Our target is a helix-turn-helix domain-containing protein from Corynebacterium, or possibly one domain of it. The site is a mostly helical surface where arginines stand beside hydrophobic side chains, with loops near the N-terminus along its edge.

Here is the target sequence: MPESPRSPRALYPAWPHDEHVINPAHEVVQRFARAVERLALRTSTSDVARACNLPVATVSSVVRGAAWPSTLTLAKLEHGTGHHLWRVREKKHRIPPQ

And here is the antibody Fv we start from: VH: EVQLVQSGAEVKKPGESLKISCKGSGYTFTSFFIGWVRQMPGKGLEWMGIIDPEDSDSRYSPSFQGQVTISADKSISTAYLQWSSLKASDTAMYYCARLSTGLEGMKFWGQGTLVTVSS VL: DIVMTQSPDSLAVSLGERATINCKSSQSFDKSFPETNPLAWYQQKPGQPPKLLIYWTSTRASGVPDRFSGSGSGTDFTLTISSLQAEDVAVYYCQQSQFSPPTFGQGTKVEIK

Predicted structure:
């Protein structure tokens, strides 16, 4: 997939291990990407993709941060792996004042 | 700076045990997997296995499963590779490497530990 | 295990000329989005650990000169050194990490002709 100018990797050079992710929505997606990364390292991106009925390129794109993942992709990843990967904190940070 | 410093060269006899080390510094040790790579004299690189230092979960290439043990002590930022009974065929250079973001390859490598097993 | 087969086993190239190293996998990788394939290239000089050159098929690692480039998809991948320099004499390895376990090619020795 072509990289979007506003992709996670474009915004955060160390994605999914960037220490400067202050946007609360971006931080949740980074935690998701790290969880997918760990699953892929323990098995393989091919195994994760097969388990989730997703293209391998889509799984790799989530970890690389090539694009913001769709909600359908996130749902397939959670369902196929049996892991609770998406977590919404009870108190999210407000949009910070500028 | 990210550094992986391995323990020194070893000369051993067949049947002896050995544990070599890989100490990480300059980064959060528990955030990245450590992998081990064997290189037999004059031969190519062989992926042996990895460990998640956070929970000590390790995974091995089928060729090395049951042949070595990979472990870590996160309190001292150190990963280990060990044999309970060395063979002459274990003579090789052993590298540890930190997996970058896992799928981006191995950017940071230790200097290597030469293990020589002979009578 | 996925076998990565490099060709040639050794290669002699004149200074300033192009060196081309091929890596063929026993399993097909994605063809539509080749930059998402976790295929890496390493350089190893005598007495040194390997050095990462290329990852994600075509992305140069930080500090790697522009003369190194990677390409490919499906089963066929290529490392190209556009203008060989004396310091490029080394053994080069490809590595896949899409399939478990990750595997290296057997290596290609590059020398000055």
């Amino acid at each position: 997939m072509p990289e979007s100018p506003r992709s996670p990797r474009a915004l955060y050079p160390a994605w999914p291990h960037d220490e400067h992710v202050i946007n609360p929505a971006h931080e949740v997606v980074q935690r998701f990407a790290r969880a997918v990364e760990r699953l892929a390292l323990r098995t393989s991106t091919s195994d994760v993709a097969r388990a989730c009925n997703l293209p391998v390129a889509t799984v790799s794109s989530v970890v690389r941060g090539a694009a913001w993942p769709s909600t359908l992709t996130l749902a397939k990843l959670e369902h196929g792996t049996g892991h609770h990967l998406w977590r919404v904190r009870e108190k999210k940070h407000r949009i910070p004042p500028q | 700076e990210v550094q992986l410093v391995q323990s020194g060269a070893e000369v051993k006899k067949p049947g002896e045990s050995l544990k070599i080390s890989c100490k990480g510094s300059g980064y959060t040790f528990t955030s990245f997997f450590i992998g081990w790579v064997r290189q037999m004299p004059g031969k190519g690189l062989e992926w042996m296995g990895i460990i998640d230092p956070e929970d000590s979960d390790s995974r091995y290439s089928p060729s090395f499963q049951g042949q070595v043990t990979i472990s870590a002590d996160k309190s001292i930022s150190t990963a280990y590779l060990q044999w309970s009974s060395l063979k002459a065929s274990d003579t090789a250079m052993y590298y540890c490497a930190r997996l970058s973001t896992g799928l981006e390859g191995m950017k940071f490598w230790g200097q290597g530990t030469l293990v020589t097993v002979s009578s | 295990d996925i076998v990565m087969t490099q060709s040639p086993d050794s290669l002699a190239v004149s200074l300033g000329e192009r060196a081309t190293i091929n890596c063929k996998s026993s399993q097909s990788f994605d063809k539509s989005f080749p930059e998402t394939n976790p295929l890496a290239w390493y350089q190893q000089k005598p007495g040194q650990p390997p050095k990462l050159l290329i990852y994600w098929t075509s992305t140069r690692a930080s500090g790697v000169p522009d003369r190194f480039s990677g390409s490919g998809s499906g089963t066929d991948f290529t490392l190209t050194i556009s203008s060989l320099q004396a310091e490029d004499v080394a053994v080069y390895y490809c590595q896949q990490s899409q399939f478990s376990p990750p595997t290296f090619g057997q290596g290609t020795k590059v020398e000055i002709k």

Every structure we discuss, and every gain, loss or tie, is a computational estimate rather than a measurement. Antibody residues carry HC for heavy chain or LC for light chain and are numbered sequentially along each chain; residues without a prefix belong to the target.

At the start, HC F33 rests on R38, L41 and R42, and aspartates in CDR-H2 form salt bridges with those arginines. CDR-H3 reaches E37, T45 and V63, while the light chain covers the region around S46, A57, S60 and R64. Each round mutates the best design so far.

## Round 1

We begin with HC F32M/F33S in CDR-H1, and predicted affinity decreases sharply. The original rings lie against H17 and the R38, L41 and R42 patch. The mutant cannot be placed reliably, so we can only infer that it misses this aromatic packing. We keep the starting design.

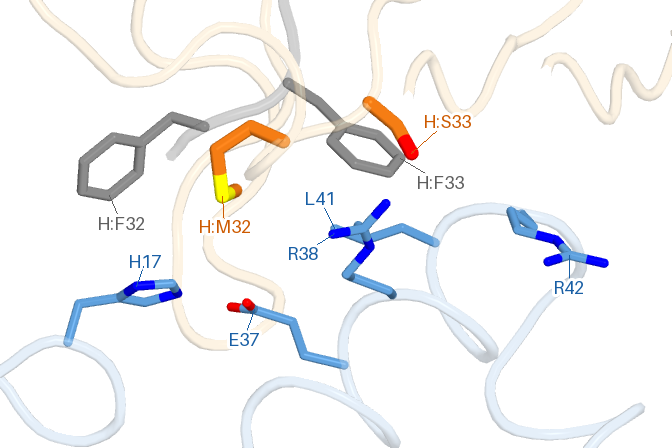
HC F32M/F33S near H17, R38, L41 and R42, with old side chains gray, new ones orange and target residues blue. Each close-up shows one of several predicted models, with close polar atoms joined by dashes; the text follows the consensus of the predictions, so the two can differ.

## Round 2

Next comes HC D52Y/LC D30Y, a poorer predicted binder. HC D52 pairs with both R38 and R42, whereas LC D30 in CDR-L1 only grazes A57. There is no trustworthy model of the new complex, but removing a negative charge beside the arginines is the likelier cost.

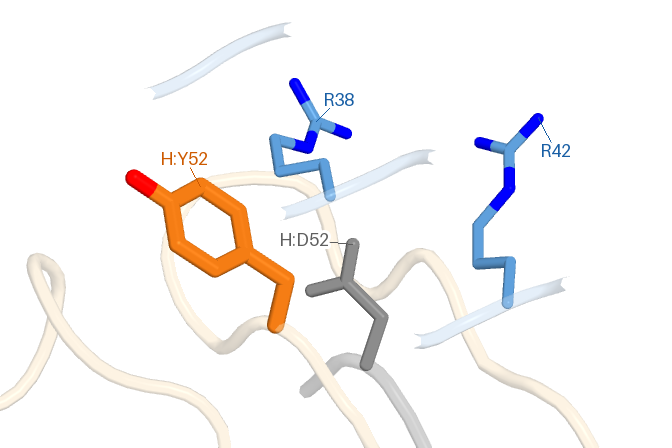
HC D52Y beside target R38 and R42.

## Round 3

LC T36S/P38N, in CDR-L1, is predicted to boost binding greatly. The serine stays against A57, although the backbone hydrogen bond to S60 goes. Where proline had no lasting contact, LC N38 hydrogen-bonds to T45. Elsewhere, LC Q98 loses its bond to T45 and HC L99 gains contact with L41.

An amide suits a threonine hydroxyl, and removing proline may let the loop settle differently, but we cannot divide the credit. Both mutations carry forward.

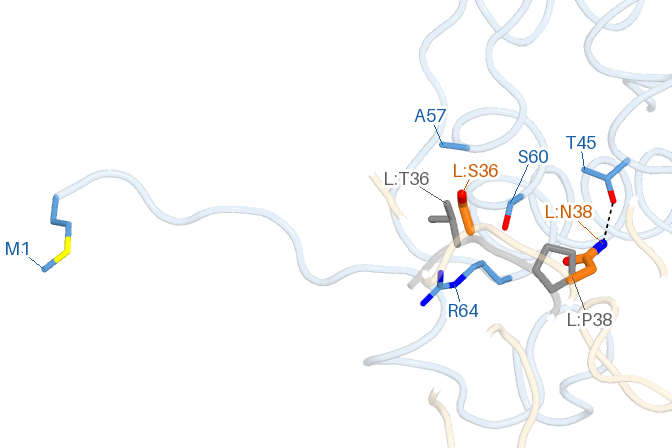
LC T36S/P38N with target T45, A57 and S60.

## Round 4

With HC L103F/E104Y/LC S100A, predicted affinity decreases steeply. HC L103 in CDR-H3 normally nestles among E37, A40, L41 and V63, its backbone bonded to E37; the other two positions make little contact here. Perhaps a rigid ring fits that hollow badly, though without a dependable structure this remains a guess.

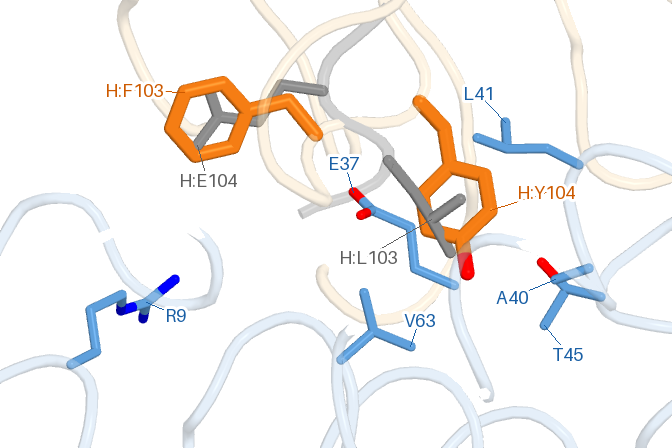
HC L103F/E104Y among target R9, E37, A40, L41 and V63.

## Round 5

HC S58A/T101S/LC F33H gives a better predicted binder. HC S101 keeps the threonine's contact with H17 and adds a hydrogen bond to the backbone of A14, perhaps because the hydroxyl turns more freely without a neighbouring methyl. LC H33 retains A57 and also reaches M1, while HC position 58 has no stable contact either way. All three join the best design so far.

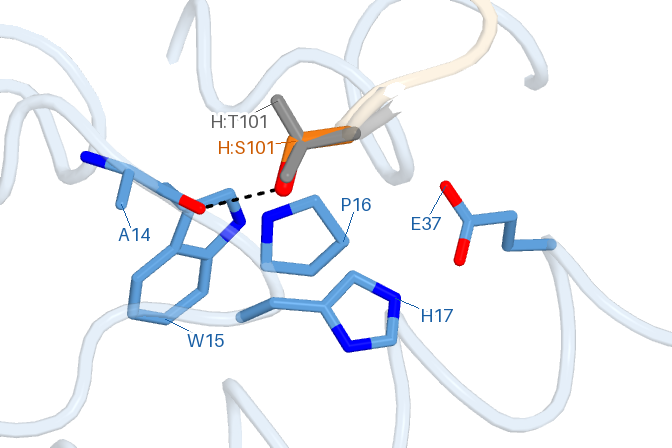
HC T101S beside target A14, W15, P16 and H17.

## Round 6

Now take HC E104D/LC E35Q, which is predicted to destabilize the complex. The shorter acid keeps a salt bridge to R9, and the glutamine keeps the contacts with M1 while adding a backbone bond to R64. The cost may be indirect: HC L103 slips off A40, and LC N38 loses its bond to T45. Neither mutation stays.

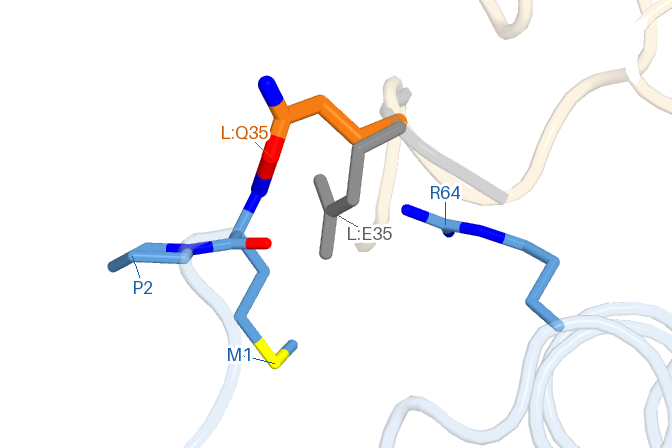
LC E35Q with target M1, P2 and R64.

## Round 7

HC F33M/S101F is predicted to diminish binding severely. Methionine still touches R38, L41 and R42, but lacks a flat face for the arginines to lie against. HC F101 presses on A14 and H17, with no hydroxyl to bond to the A14 backbone. Either loss could matter.

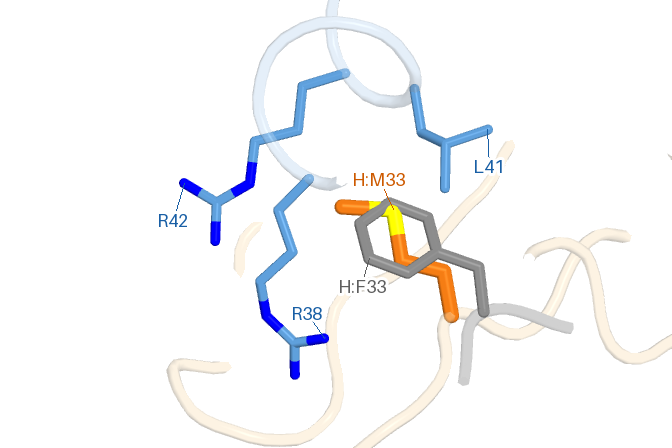
HC F33M against target R38, L41 and R42.

## Round 8

For HC F33W/D52F/LC S36F, predicted affinity decreases. Tryptophan keeps the old packing and adds a hydrogen bond to the R38 backbone, and LC F36 spreads from A57 across S60, S61, R64 and A66. However, HC F52 merely leans on R38, where aspartate bridged both arginines. Neighbouring aspartates pick up R38, but the added contacts apparently fail to repay what is lost.

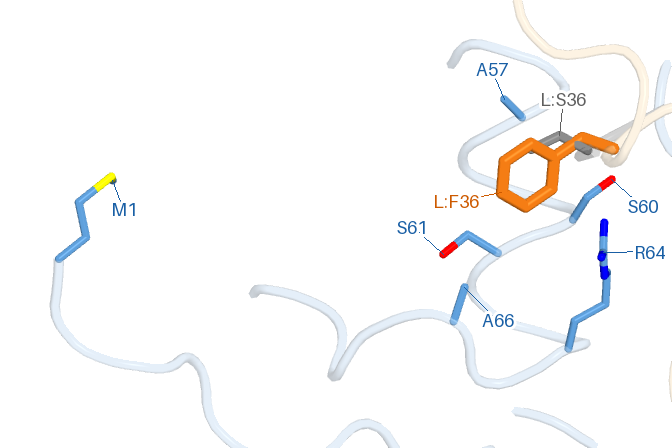
LC S36F beside target A57, S60, S61, R64 and A66.

## Round 9

In CDR-H3, HC L99M/S100G is predicted to stabilize the complex. Methionine sits on L41 as leucine did, and glycine, like serine, only brushes E37. The new contact is next door, where HC S101 gains a hydrogen bond to the W15 backbone. A more flexible loop may allow that approach. We carry both mutations forward.

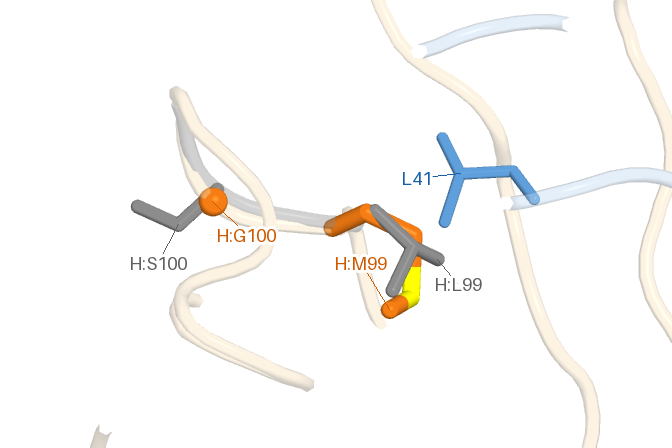
HC L99M/S100G near target L41.

## Round 10

HC E54Q/D57G/LC S100H leaves predicted affinity about the same. Glycine gives up the salt bridge to R42, while HC Q54 gains a hydrogen bond to R38, and HC R59 moves away from the like-charged R42. These changes may offset one another. LC position 100, in CDR-L3, remains on the fringe. We stay with the round 9 design.

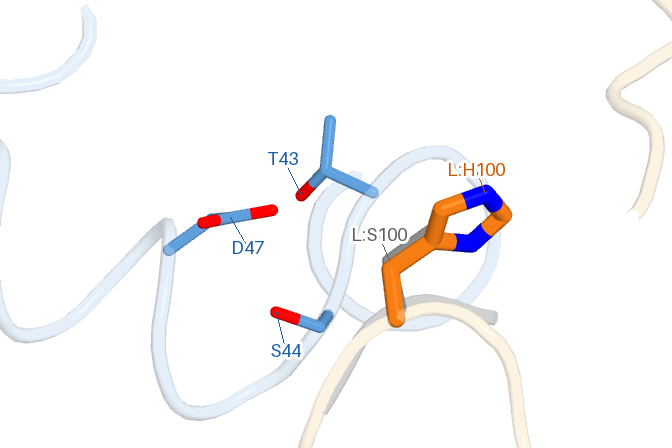
LC S100H near target T43, S44 and D47.

## Round 11

LC N38Q/S100Y is neither a better nor a poorer predicted binder. The longer amide preserves the hydrogen bond to T45, and tyrosine rests on T43, which serine hardly reached. That extra contact brings no evident benefit, and the pair is set aside.

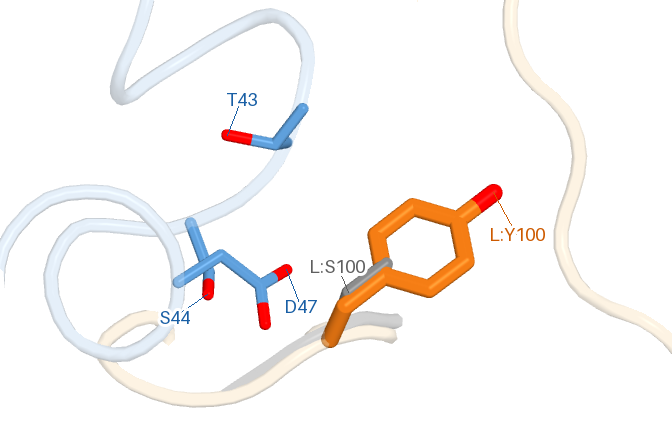
LC S100Y alongside target T43, S44 and D47.

## Round 12

With HC I50T/LC S36K, we get a poorer predicted binder. HC position 50 only skims L41 before and after, and lysine reproduces the serine's contacts with A57 and S60. Backbone hydrogen bonds even appear elsewhere, so the contacts do not explain this decrease.

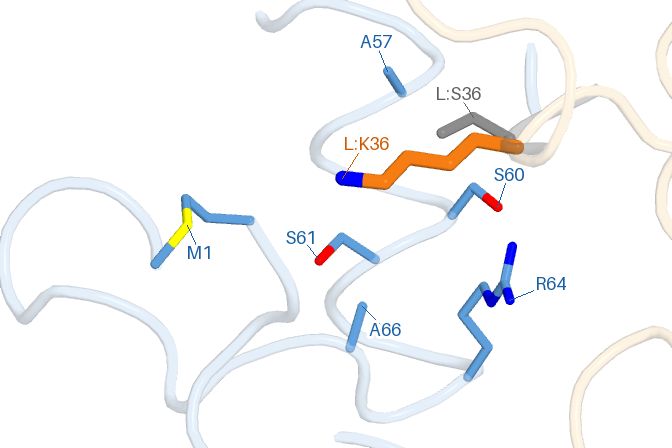
LC S36K near target A57, S60 and R64.

## Round 13

HC G102L/LC S36Y is predicted to destabilize the complex considerably. Leucine keeps the glycine's backbone bond to E37, and tyrosine adds packing against S60 and R64. Yet HC S101 loses its bond to A14, LC W56 leaves R9, and LC Q98 leaves V56. Added bulk at either site may be pushing other contacts apart.

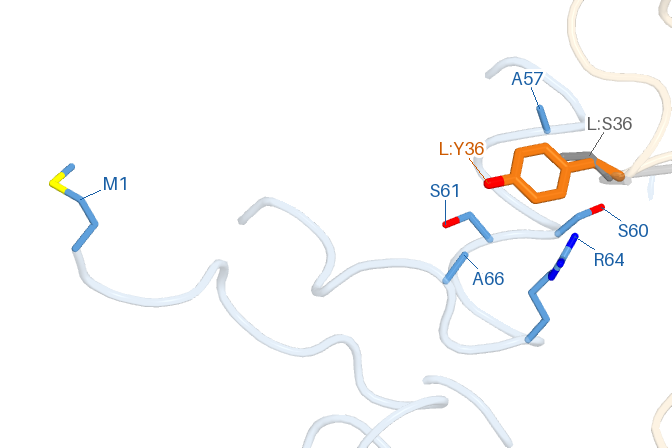
LC S36Y with target A57, S60 and R64.

## Round 14

On making HC F33S/G100L, we see a large decrease in predicted affinity. Serine scarcely reaches L41 and abandons both arginines that the ring covered. Leucine finds no lasting partner, and its neighbour HC S101 loses the bonds to A14 and W15. Both the aromatic anchor and the fit of CDR-H3 seem to suffer.

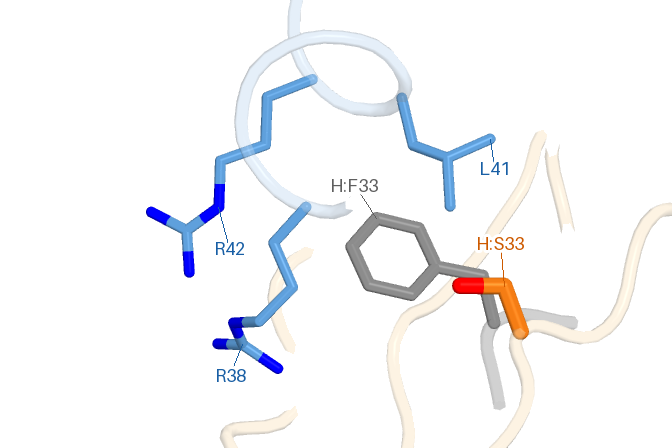
HC F33S facing target R38, L41 and R42.

## Round 15

LC S36R/F99Y is predicted to diminish binding. Arginine keeps the serine's contacts and adds S61, and tyrosine lies on S46 as phenylalanine did, but LC Q98 loses its backbone bond to S44. That loss, or a long cationic side chain near R64, may be responsible.

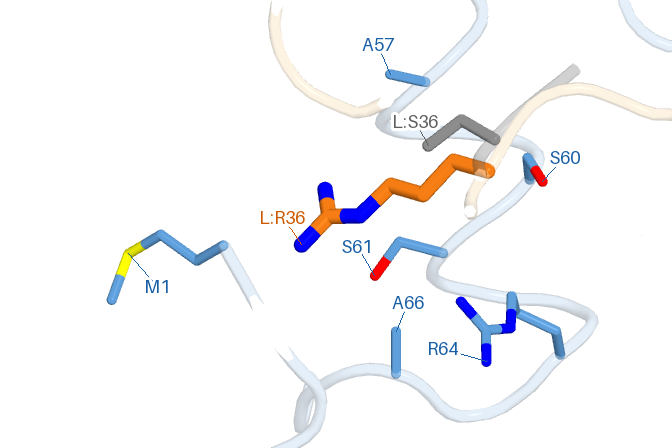
LC S36R beside target A57, S60, S61 and R64.

## Round 16

After HC S31D/D57S, predicted affinity is essentially unchanged. HC D31 stays peripheral, while HC S57 replaces the salt bridge to R42 with a hydrogen bond. HC R59 again escapes the charge of R42 and bonds to the backbones of L41 and T43, which may compensate. We adopt neither mutation.

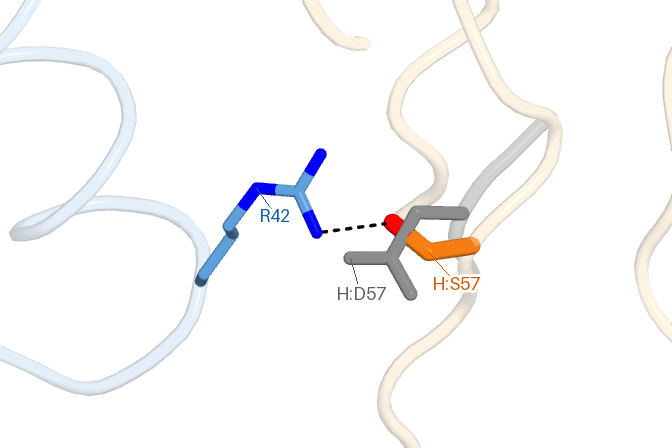
HC D57S next to target R42.

## Round 17

HC M99L/S101I/LC S36D makes a much poorer predicted binder. The restored leucine no longer holds L41, and isoleucine trades the backbone bonds with A14 and W15 for packing on A14 and H17. LC D36 does add a salt bridge to R64, but the CDR-H3 losses plausibly outweigh it.

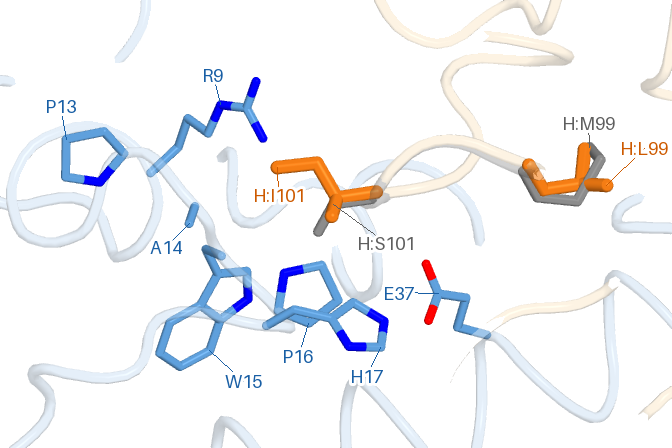
HC M99L/S101I with target A14, W15, H17 and E37.

## Round 18

HC D57Y/LC F99L has little predicted effect on binding. Tyrosine stays against R42 without the salt bridge, while HC D55 gains one to R38 and HC R59 finds new backbone partners. Leucine covers S46 in place of phenylalanine, suggesting that a ring is optional there. The best design so far stands.

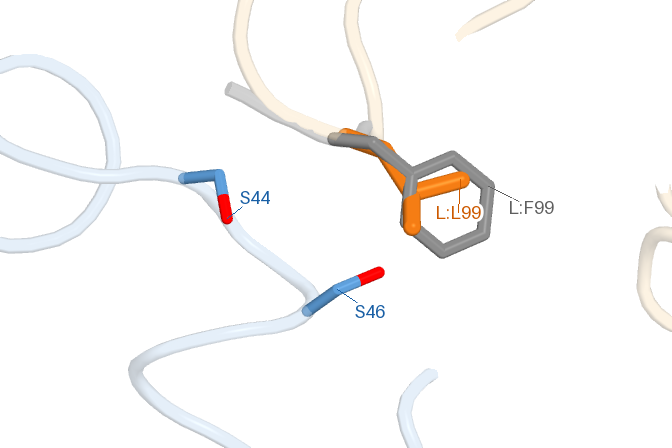
LC F99L near target S44 and S46.

## What the predictions favor

The best design overall comes from round 9 and is a far better predicted binder than the start, with a confidently modelled interface. It carries HC S58A/L99M/S100G/T101S and LC F33H/T36S/P38N.

Here is its sequence: VH: EVQLVQSGAEVKKPGESLKISCKGSGYTFTSFFIGWVRQMPGKGLEWMGIIDPEDSDARYSPSFQGQVTISADKSISTAYLQWSSLKASDTAMYYCARMGSGLEGMKFWGQGTLVTVSS VL: DIVMTQSPDSLAVSLGERATINCKSSQSFDKSHPESNNLAWYQQKPGQPPKLLIYWTSTRASGVPDRFSGSGSGTDFTLTISSLQAEDVAVYYCQQSQFSPPTFGQGTKVEIK

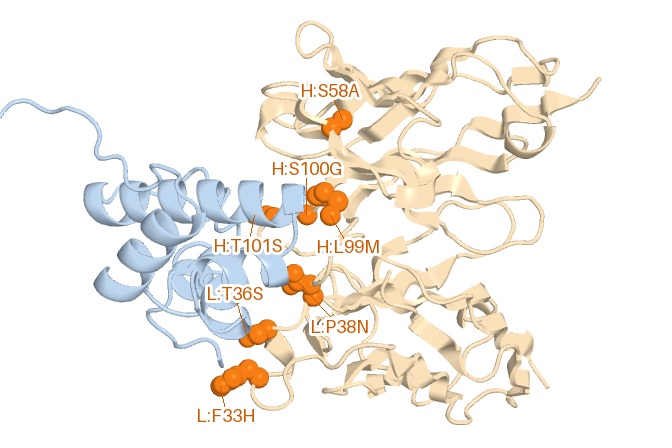
The final complex, with the target pale blue, the binder pale orange and side chains that differ from the start as orange spheres.

So what does this target want? Mutations always came in groups, so our lessons about single positions are inferences. At R38, L41 and R42, the predictions favor phenylalanine at HC 33 beside aspartate at HC 52, one offering a flat surface and the other a countercharge.

In CDR-H3, they favor flexible hydrophobic side chains, HC M99 and HC L103, around L41. Between these sit small residues: glycines at HC 100 and HC 102, and a serine at HC 101 that bonds to the backbones of A14 and W15. In CDR-L1, they favor serine at LC 36, against A57, and an amide at LC 38 for T45. There appears to be more freedom at HC 57, LC 99 and LC 100.

The changes to avoid are stripping the ring from HC 33, removing the charge from HC 52, and enlarging the small residues of CDR-H3 or LC 36. Several such designs gain contacts and still lose predicted affinity, so judge a new contact together with what it disturbs across the rest of the interface.